# Designing a minibinder for a bacterial MpsC domain protein

The target was the bacterial Na+-translocating membrane potential-generating system MpsC domain-containing protein.

Target sequence: MAASDITRGQLERNLSQKLQAFYFEKIGRRPEKITCQFFDEKLAMVLERIITPSERLLLESQRPEFAYQLRNQLDIEMKPLLQAILEEILGTGVDTILINSDLRKDVSGIIAVLSNIPSIRDPESIPKVKREKVIASNNE

Starting binder: MEWLEFSRKLNELAEIMKAAGYPREAARALKKFARMVQEAGDDPELKREIEELLERMIEEARRRARRS

Modelled complex:
Amino acid sequence: MAASDITRGQLERNLSQKLQAFYFEKIGRRPEKITCQFFDEKLAMVLERIITPSERLLLESQRPEFAYQLRNQLDIEMKPLLQAILEEILGTGVDTILINSDLRKDVSGIIAVLSNIPSIRDPESIPKVKREKVIASNNE
Amino acid sequence: MEWLEFSRKLNELAEIMKAAGYPREAARALKKFARMVQEAGDDPELKREIEELLERMIEEARRRARRS
């Protein structure tokens, strides 16, 4: 599905579904819920119920710092993979990805800064810029 | 070491041992792996030895689970 053929909300839902499959493929587990929202050239993602079995066991142990170490390394390795799938789905470059995970709250937050606002299609929501209005303002 | 694959194997070990009734032993094993990875740093031979040990422990855990 080309980005120009869907609305912003459809793109957000499609992205959430593809990211669920992506996390299952890469980690063997997927978050229970992924929420995606675009604002300007930015994408915010919140992943809920992210903890893995090994992380849970380590958090319950006397050395919970190892759970965070494993998660930090996982997040580092996921960044380039996330960049690739986001660029494929959105049709624009990804300049920056910020990931932070809170294992005790069972949540990850991801901010992606894009090179361009993704192309979307909504026949009624695509604004026509009135070039004549701009020219008239300059004449005034 | 491929962290994504290593993480999946750690999760598999944890699940097998917990299901077989050895949750404290699972936690101890995971702590030892985390320490070994930290101490290995970027040494490729040590990383490979850690991966081989993890595979052997998974196989042993599977055998113990079948006997229960």

All structures and outcomes here were predicted computationally, and none was checked by experiment.

## The start of the first helix

The first variant made two swaps in the binder's first helix, W to F at position 3 and N to D at position 11, and predicted affinity increased. W3 had rested against target L70, Q73 and E77. The smaller F3 kept those neighbors and added L74, though it lost a backbone hydrogen bond to E77. D11 gave up the asparagine's hydrogen bond to target T52, while its backbone and that of binder L10 gained bonds to target S54. Neither swap could take sole credit, and both entered the parent sequence, the best design so far and the base for the next variant.

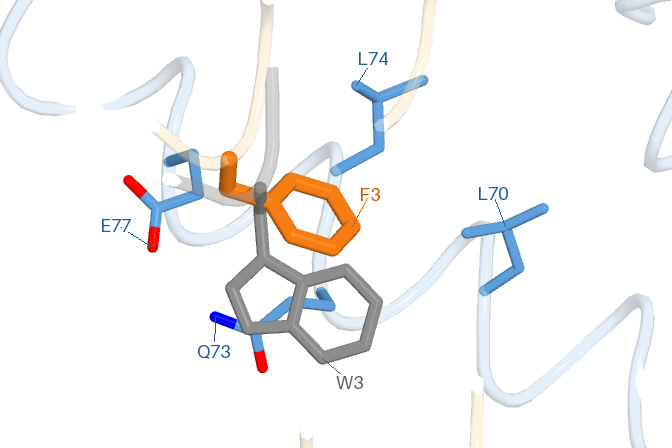
W to F at position 3, with the old side chain in gray, the new one in orange, and target L70, Q73, L74 and E77 in blue. These views use one predicted model apiece and draw its polar contacts as dashes; the text counts only contacts that most of the models share.

Swapping F to L at position 3 was predicted to be severely damaging. The binder could no longer be placed confidently, leaving no new contacts to compare. Leucine is also hydrophobic, but this site may need the broad face of an aromatic ring. F3 stayed.

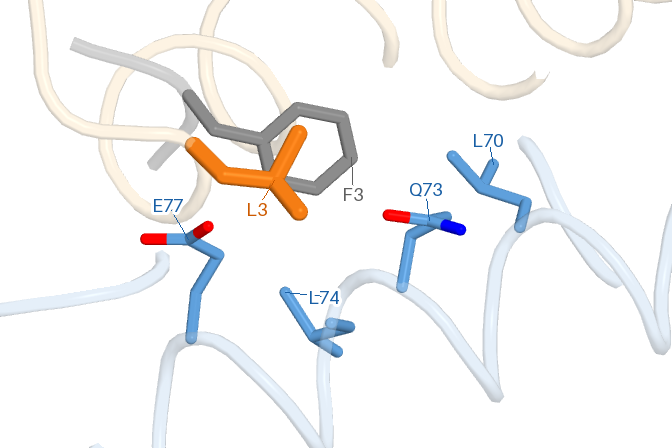
F to L at position 3, beside target L70, Q73, L74 and E77.

Pairing L to F at position 4 with A to L at position 27 left predicted affinity about the same. L4 had touched target K26 and M78, and F4 added I27, L74, E77 and L81. On the binder's second helix, L27 settled against target L58 and S61, which alanine had only grazed. The extra contact brought no evident benefit, and neither swap was kept.

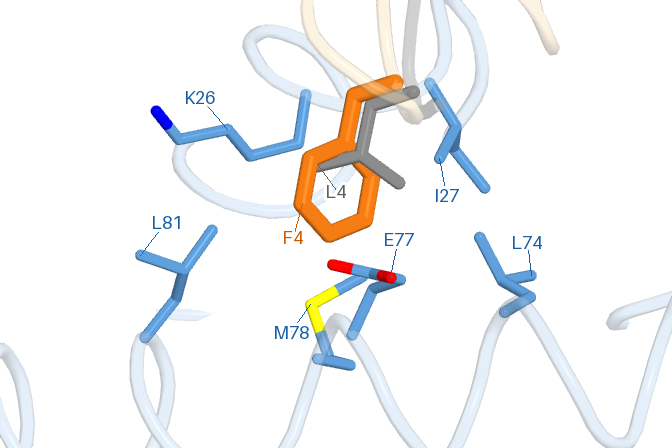
L to F at position 4, among target K26, I27, L74, E77, M78 and L81.

## Charged and polar contacts on both helices

With P to R at position 23 and A to I at position 27, both in the second helix, the design was predicted to bind better. The old residues had hardly reached the target. Now R23 formed a salt bridge with target E60, and binder I27 leaned on target L57. Either the paired charges or the hydrophobic contact could explain the gain, and both swaps joined the parent sequence.

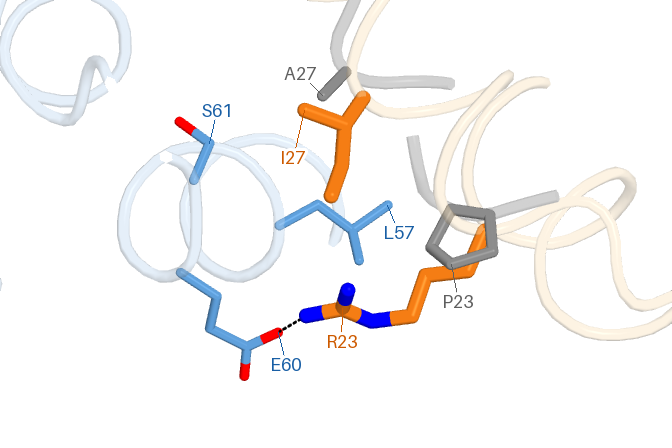
P to R at position 23 and A to I at position 27, near target L57, E60 and S61.

R to H at position 8, together with Q to R at position 38, was computed to be highly unfavorable. In the first helix, R8 had hydrogen-bonded to the backbone of target K26 and lain against target I27, whereas the shorter H8 merely brushed the latter. In the second helix, R38 made fuller contact with target Q69, and the binder as a whole shifted. Losing R8 was a plausible cause, though not an isolated one. Both swaps were dropped.

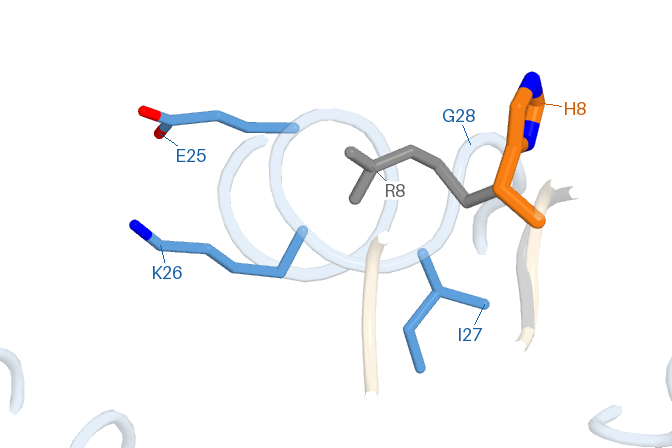
R to H at position 8, with target E25, K26, I27 and G28.

## The middle of the first helix

Predicted affinity decreased sharply with D to E at position 11. D11 had nestled against target P53 and hydrogen-bonded with S54, at the start of a target helix, but E11 yielded no reliable binding arrangement. Since the charge was unchanged, the extra length was the likely problem. D11 remained.

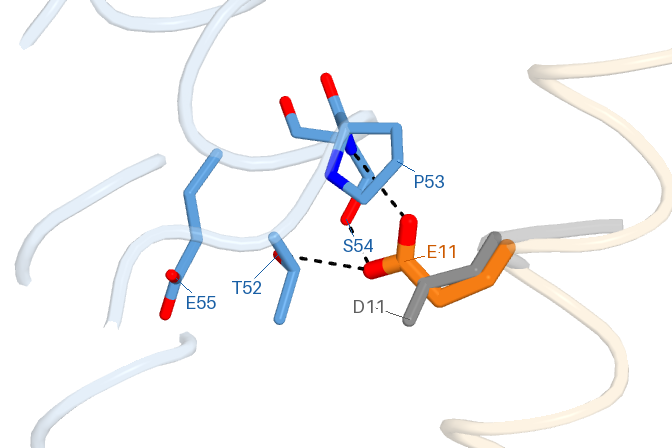
D to E at position 11, beside target T52, P53, S54 and E55.

The variant with D to H at position 11 was predicted to bind far worse. H11 touched target T52 and P53 and kept a hydrogen bond to S54, but the bonds involving backbone atoms there disappeared, including the one from binder L10. Binder A14 gained contact with target S54, and binder E15 a salt bridge to target R29. These apparently could not make up for the disturbed network, and the swap was discarded.

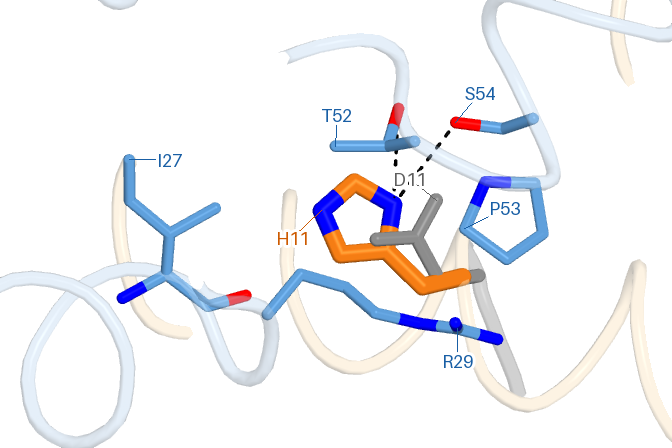
D to H at position 11, with target I27, R29, T52, P53 and S54.

Changing I to L at position 16 was predicted to be advantageous. Neither side chain had a lasting contact with the target, so the contacts did not explain the gain. L16 was carried forward.

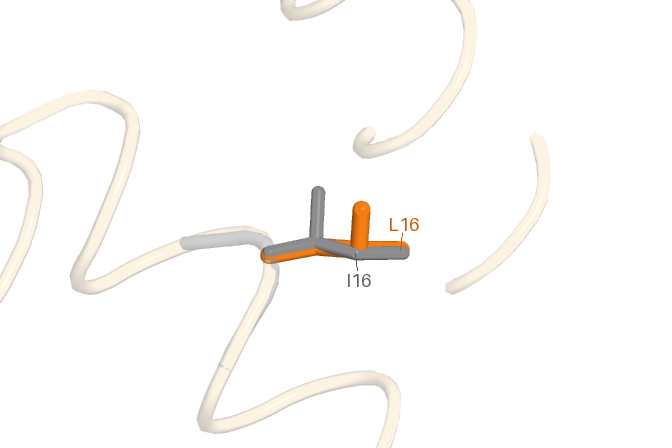
I to L at position 16, with no target residue near enough to draw.

Next came D to W at position 11, which greatly decreased predicted affinity. No dependable model of the complex emerged. The bulky ring probably could not fit where aspartate had met target P53 and S54, and the parent sequence kept D11.

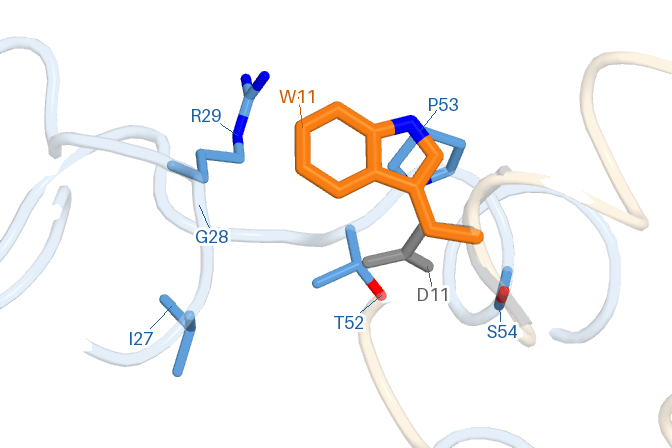
D to W at position 11, among target I27, G28, R29, T52, P53 and S54.

A variant combining L to P at position 10 with A to I at position 34 was inferior by the score. The backbone of L10 had hydrogen-bonded to target S54, while A34, in the second helix, had touched target F66 and bonded through its backbone to Q69. The binder now sat differently, and neither new residue held a steady contact. Proline was the likelier culprit, since it lacks a backbone NH and disrupts helices. The pair was set aside.

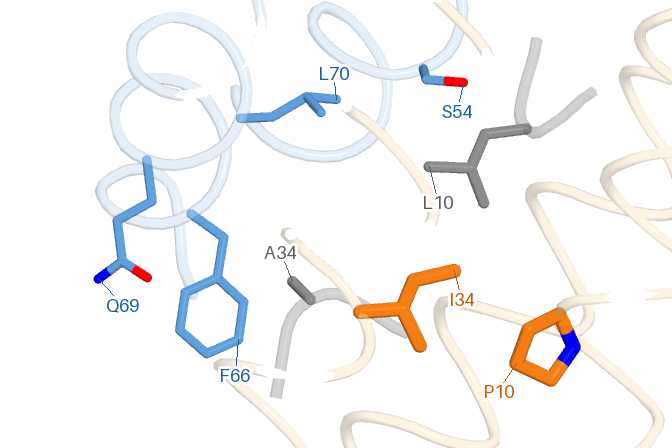
L to P at position 10 and A to I at position 34, with target S54, F66, Q69 and L70.

## The face of the second helix

Swapping K to I at position 31 increased predicted affinity. Both side chains lay against target R63 and F66, so the difference presumably came from their chemistry: isoleucine removed a positive charge beside the arginine and offered the aromatic ring a hydrophobic partner. I31 became part of the parent sequence.

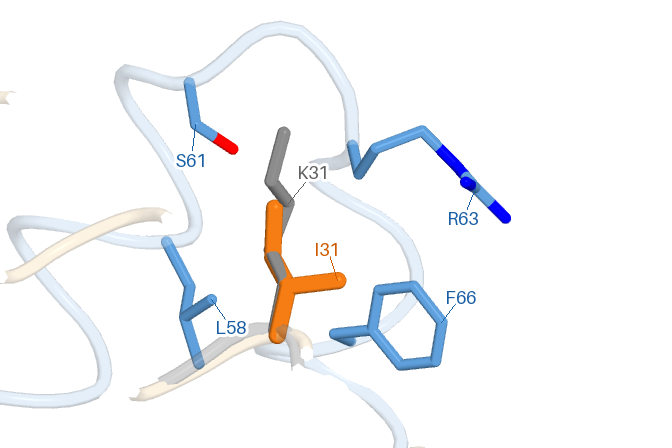
K to I at position 31, near target L58, S61, R63 and F66.

R to Q at position 23 plus L to F at position 30 was predicted to be tolerated, with little net change. Q23 still touched target L57 but lost the salt bridge to E60, and F30 met the same target residues as leucine: S54, L57 and L58. Binder A26 and I31 picked up contacts with target L57 and Q62, respectively. The effects may have been small or may have canceled, and neither swap was adopted.

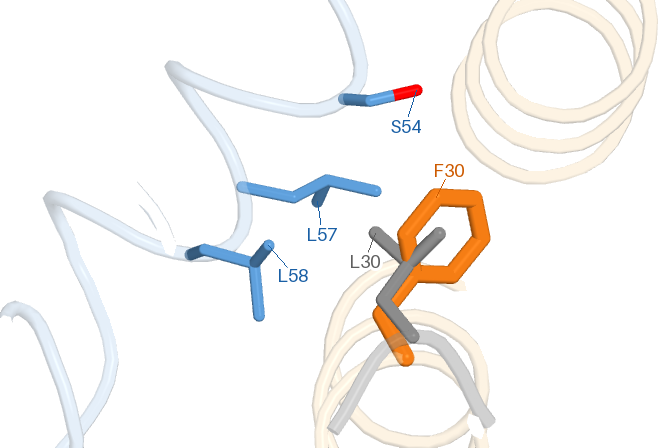
L to F at position 30, beside target S54, L57 and L58.

The combination of A to E at position 26 and Q to F at position 38 was computed to be strongly unfavorable. A26 had skimmed target L57, whereas E26 found no stable partner. F38 spread over target Q69, L70 and Q73, where glutamine had made little contact. Meanwhile, binder L10 and D11 lost their backbone hydrogen bonds to target S54, despite new contacts nearby, and R23 left target L57. The rearrangement may have cost more than the ring gained, and the parent sequence stood.

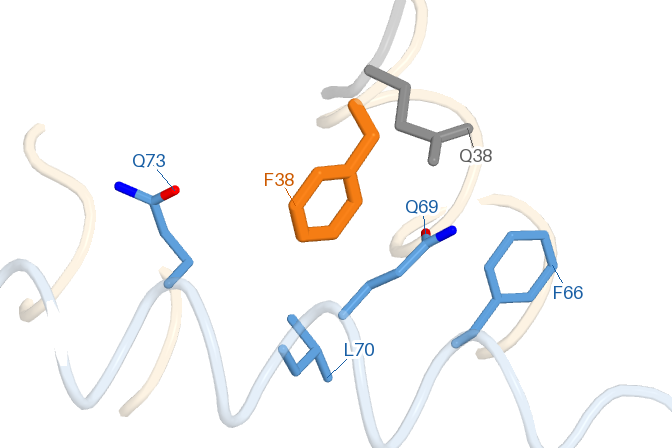
Q to F at position 38, with target F66, Q69, L70 and Q73.

The pairing of A to G at position 26 and A to I at position 34 was computed to be favorable. G26, like alanine, only grazed target L57. I34 lost the backbone bond to target Q69 but extended across F66 and L70, while binder L10 and I31 gained contact with target S54 and L58, respectively. Better coverage of this hydrophobic patch was a reasonable explanation, although glycine may have contributed. Both swaps were kept, and the result added to the suspicion that proline had harmed the earlier I34 variant.

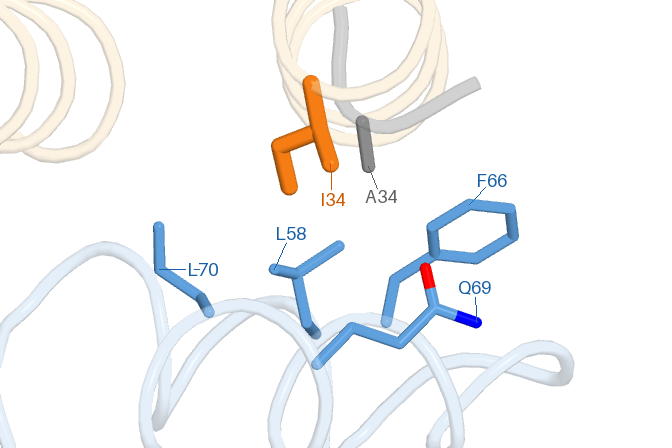
A to I at position 34, among target L58, F66, Q69 and L70.

Predicted affinity held roughly steady with G to A at position 26 and I to M at position 27. Position 26 stayed at the fringe of the interface, and M27 added target E60 to the contacts with L57 and S61. Binder L10 lost its packing against target S54 and L70, and A14 drew away from target P53, perhaps offsetting any gain. The parent sequence was unchanged.

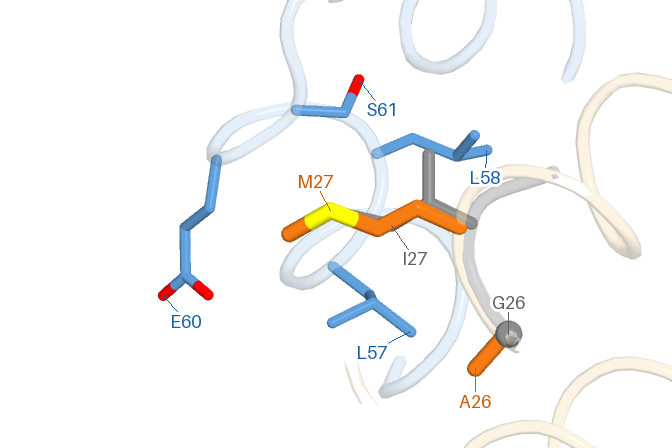
G to A at position 26 and I to M at position 27, near target L57, L58, E60 and S61.

## The hydrogen bonds of the first helix

With R to N at position 8 and G to Q at position 26, the design was predicted to bind much worse. N8 preserved the bond to the backbone of target K26 and the contact with target I27, but no longer reached G28. Q26 settled on target L57 as binder R23 lost contact with it. Either the shorter reach at position 8 or crowding at position 26 could have been responsible, and neither swap survived.

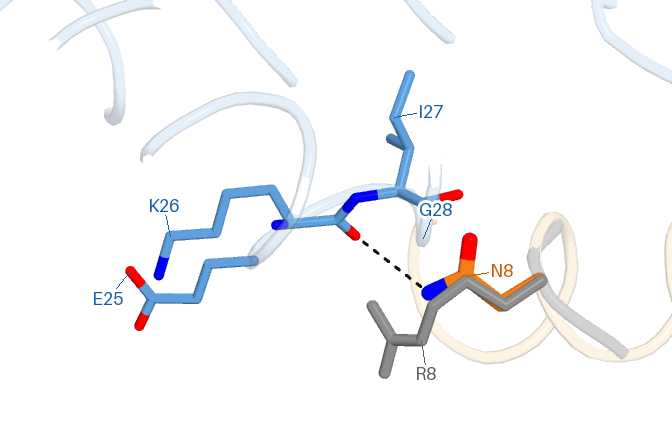
R to N at position 8, beside target E25, K26, I27 and G28.

D to E at position 11, this time with I to L at position 31, was far inferior by the score. L31 retained the contacts with target L58, R63 and F66. E11 still hydrogen-bonded to target T52 and S54, but the binder backbone at positions 10 and 11 lost its bonds to S54. Given the earlier result for glutamate alone, the longer side chain was the probable cause. Both swaps were rejected.

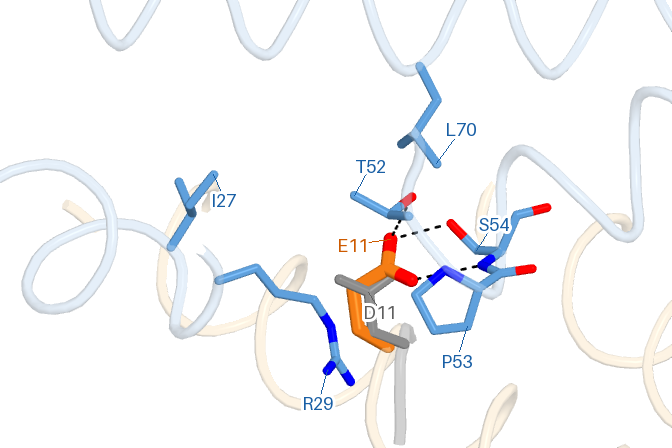
D to E at position 11, with target I27, R29, T52, P53, S54 and L70.

Swapping D to N at position 11 restored the starting residue and was predicted to be about neutral. N11 maintained the hydrogen bonds to target T52 and S54, including those involving backbone, and binder K18 gained contact with target L57. Size and hydrogen-bond geometry therefore seemed to matter more than charge. This also suggested that F3 drove the first variant's gain, although the surrounding sequence had since changed. D11 was retained.

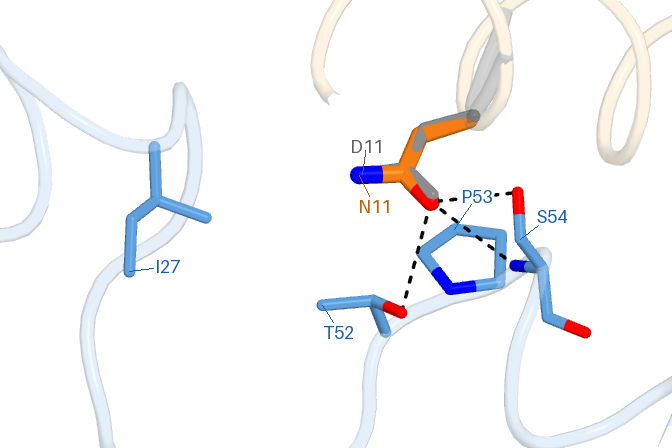
D to N at position 11, near target I27, T52, P53 and S54.

## The whole interface

The best design overall carried F3, D11, L16, R23, G26, I27, I31 and I34, and was predicted to bind far better than the starting binder, in a confidently modelled complex.

Final binder: MEFLEFSRKLDELAELMKAAGYRREGIRALIKFIRMVQEAGDDPELKREIEELLERMIEEARRRARRS

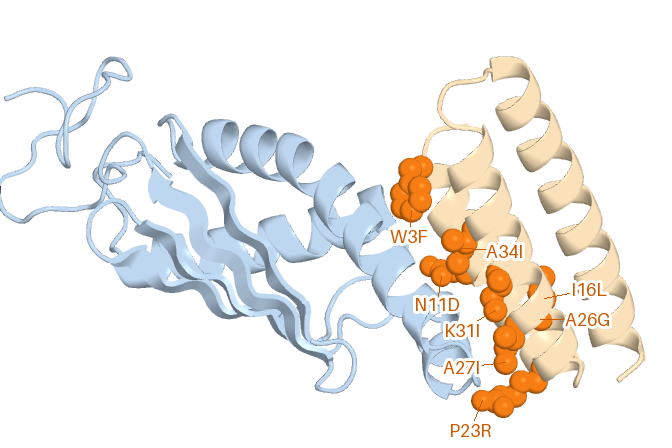
The final complex, with the target in pale blue, the binder in pale orange and the side chains that differ from the start as orange spheres.

On the binder's first helix, the predictions favored a short polar residue, D or N, at position 11, hydrogen-bonding to target T52 and S54 and letting the neighboring binder backbone bond as well. They also favored an aromatic ring at position 3 against target L70 and L74. Arginine at position 8, reaching the backbone of target K26, appeared valuable too, though it was only replaced in paired swaps.

On the second helix, they favored hydrophobic side chains at positions 27, 30, 31 and 34, covering target L57, L58, F66 and L70. Isoleucine at position 31 had the most direct support, while the salt bridge from binder R23 to target E60 seemed dispensable in at least one pairing.

The predictions argued against leucine at position 3, longer or bulkier residues at position 11 and lysine at position 31 beside target R63. Less certainly, they disfavored proline at position 10 and long polar residues at position 26. Extra contacts alone did not reliably raise predicted affinity, and variants that lost the binder's backbone hydrogen bonds to target S54 were consistently predicted to bind worse.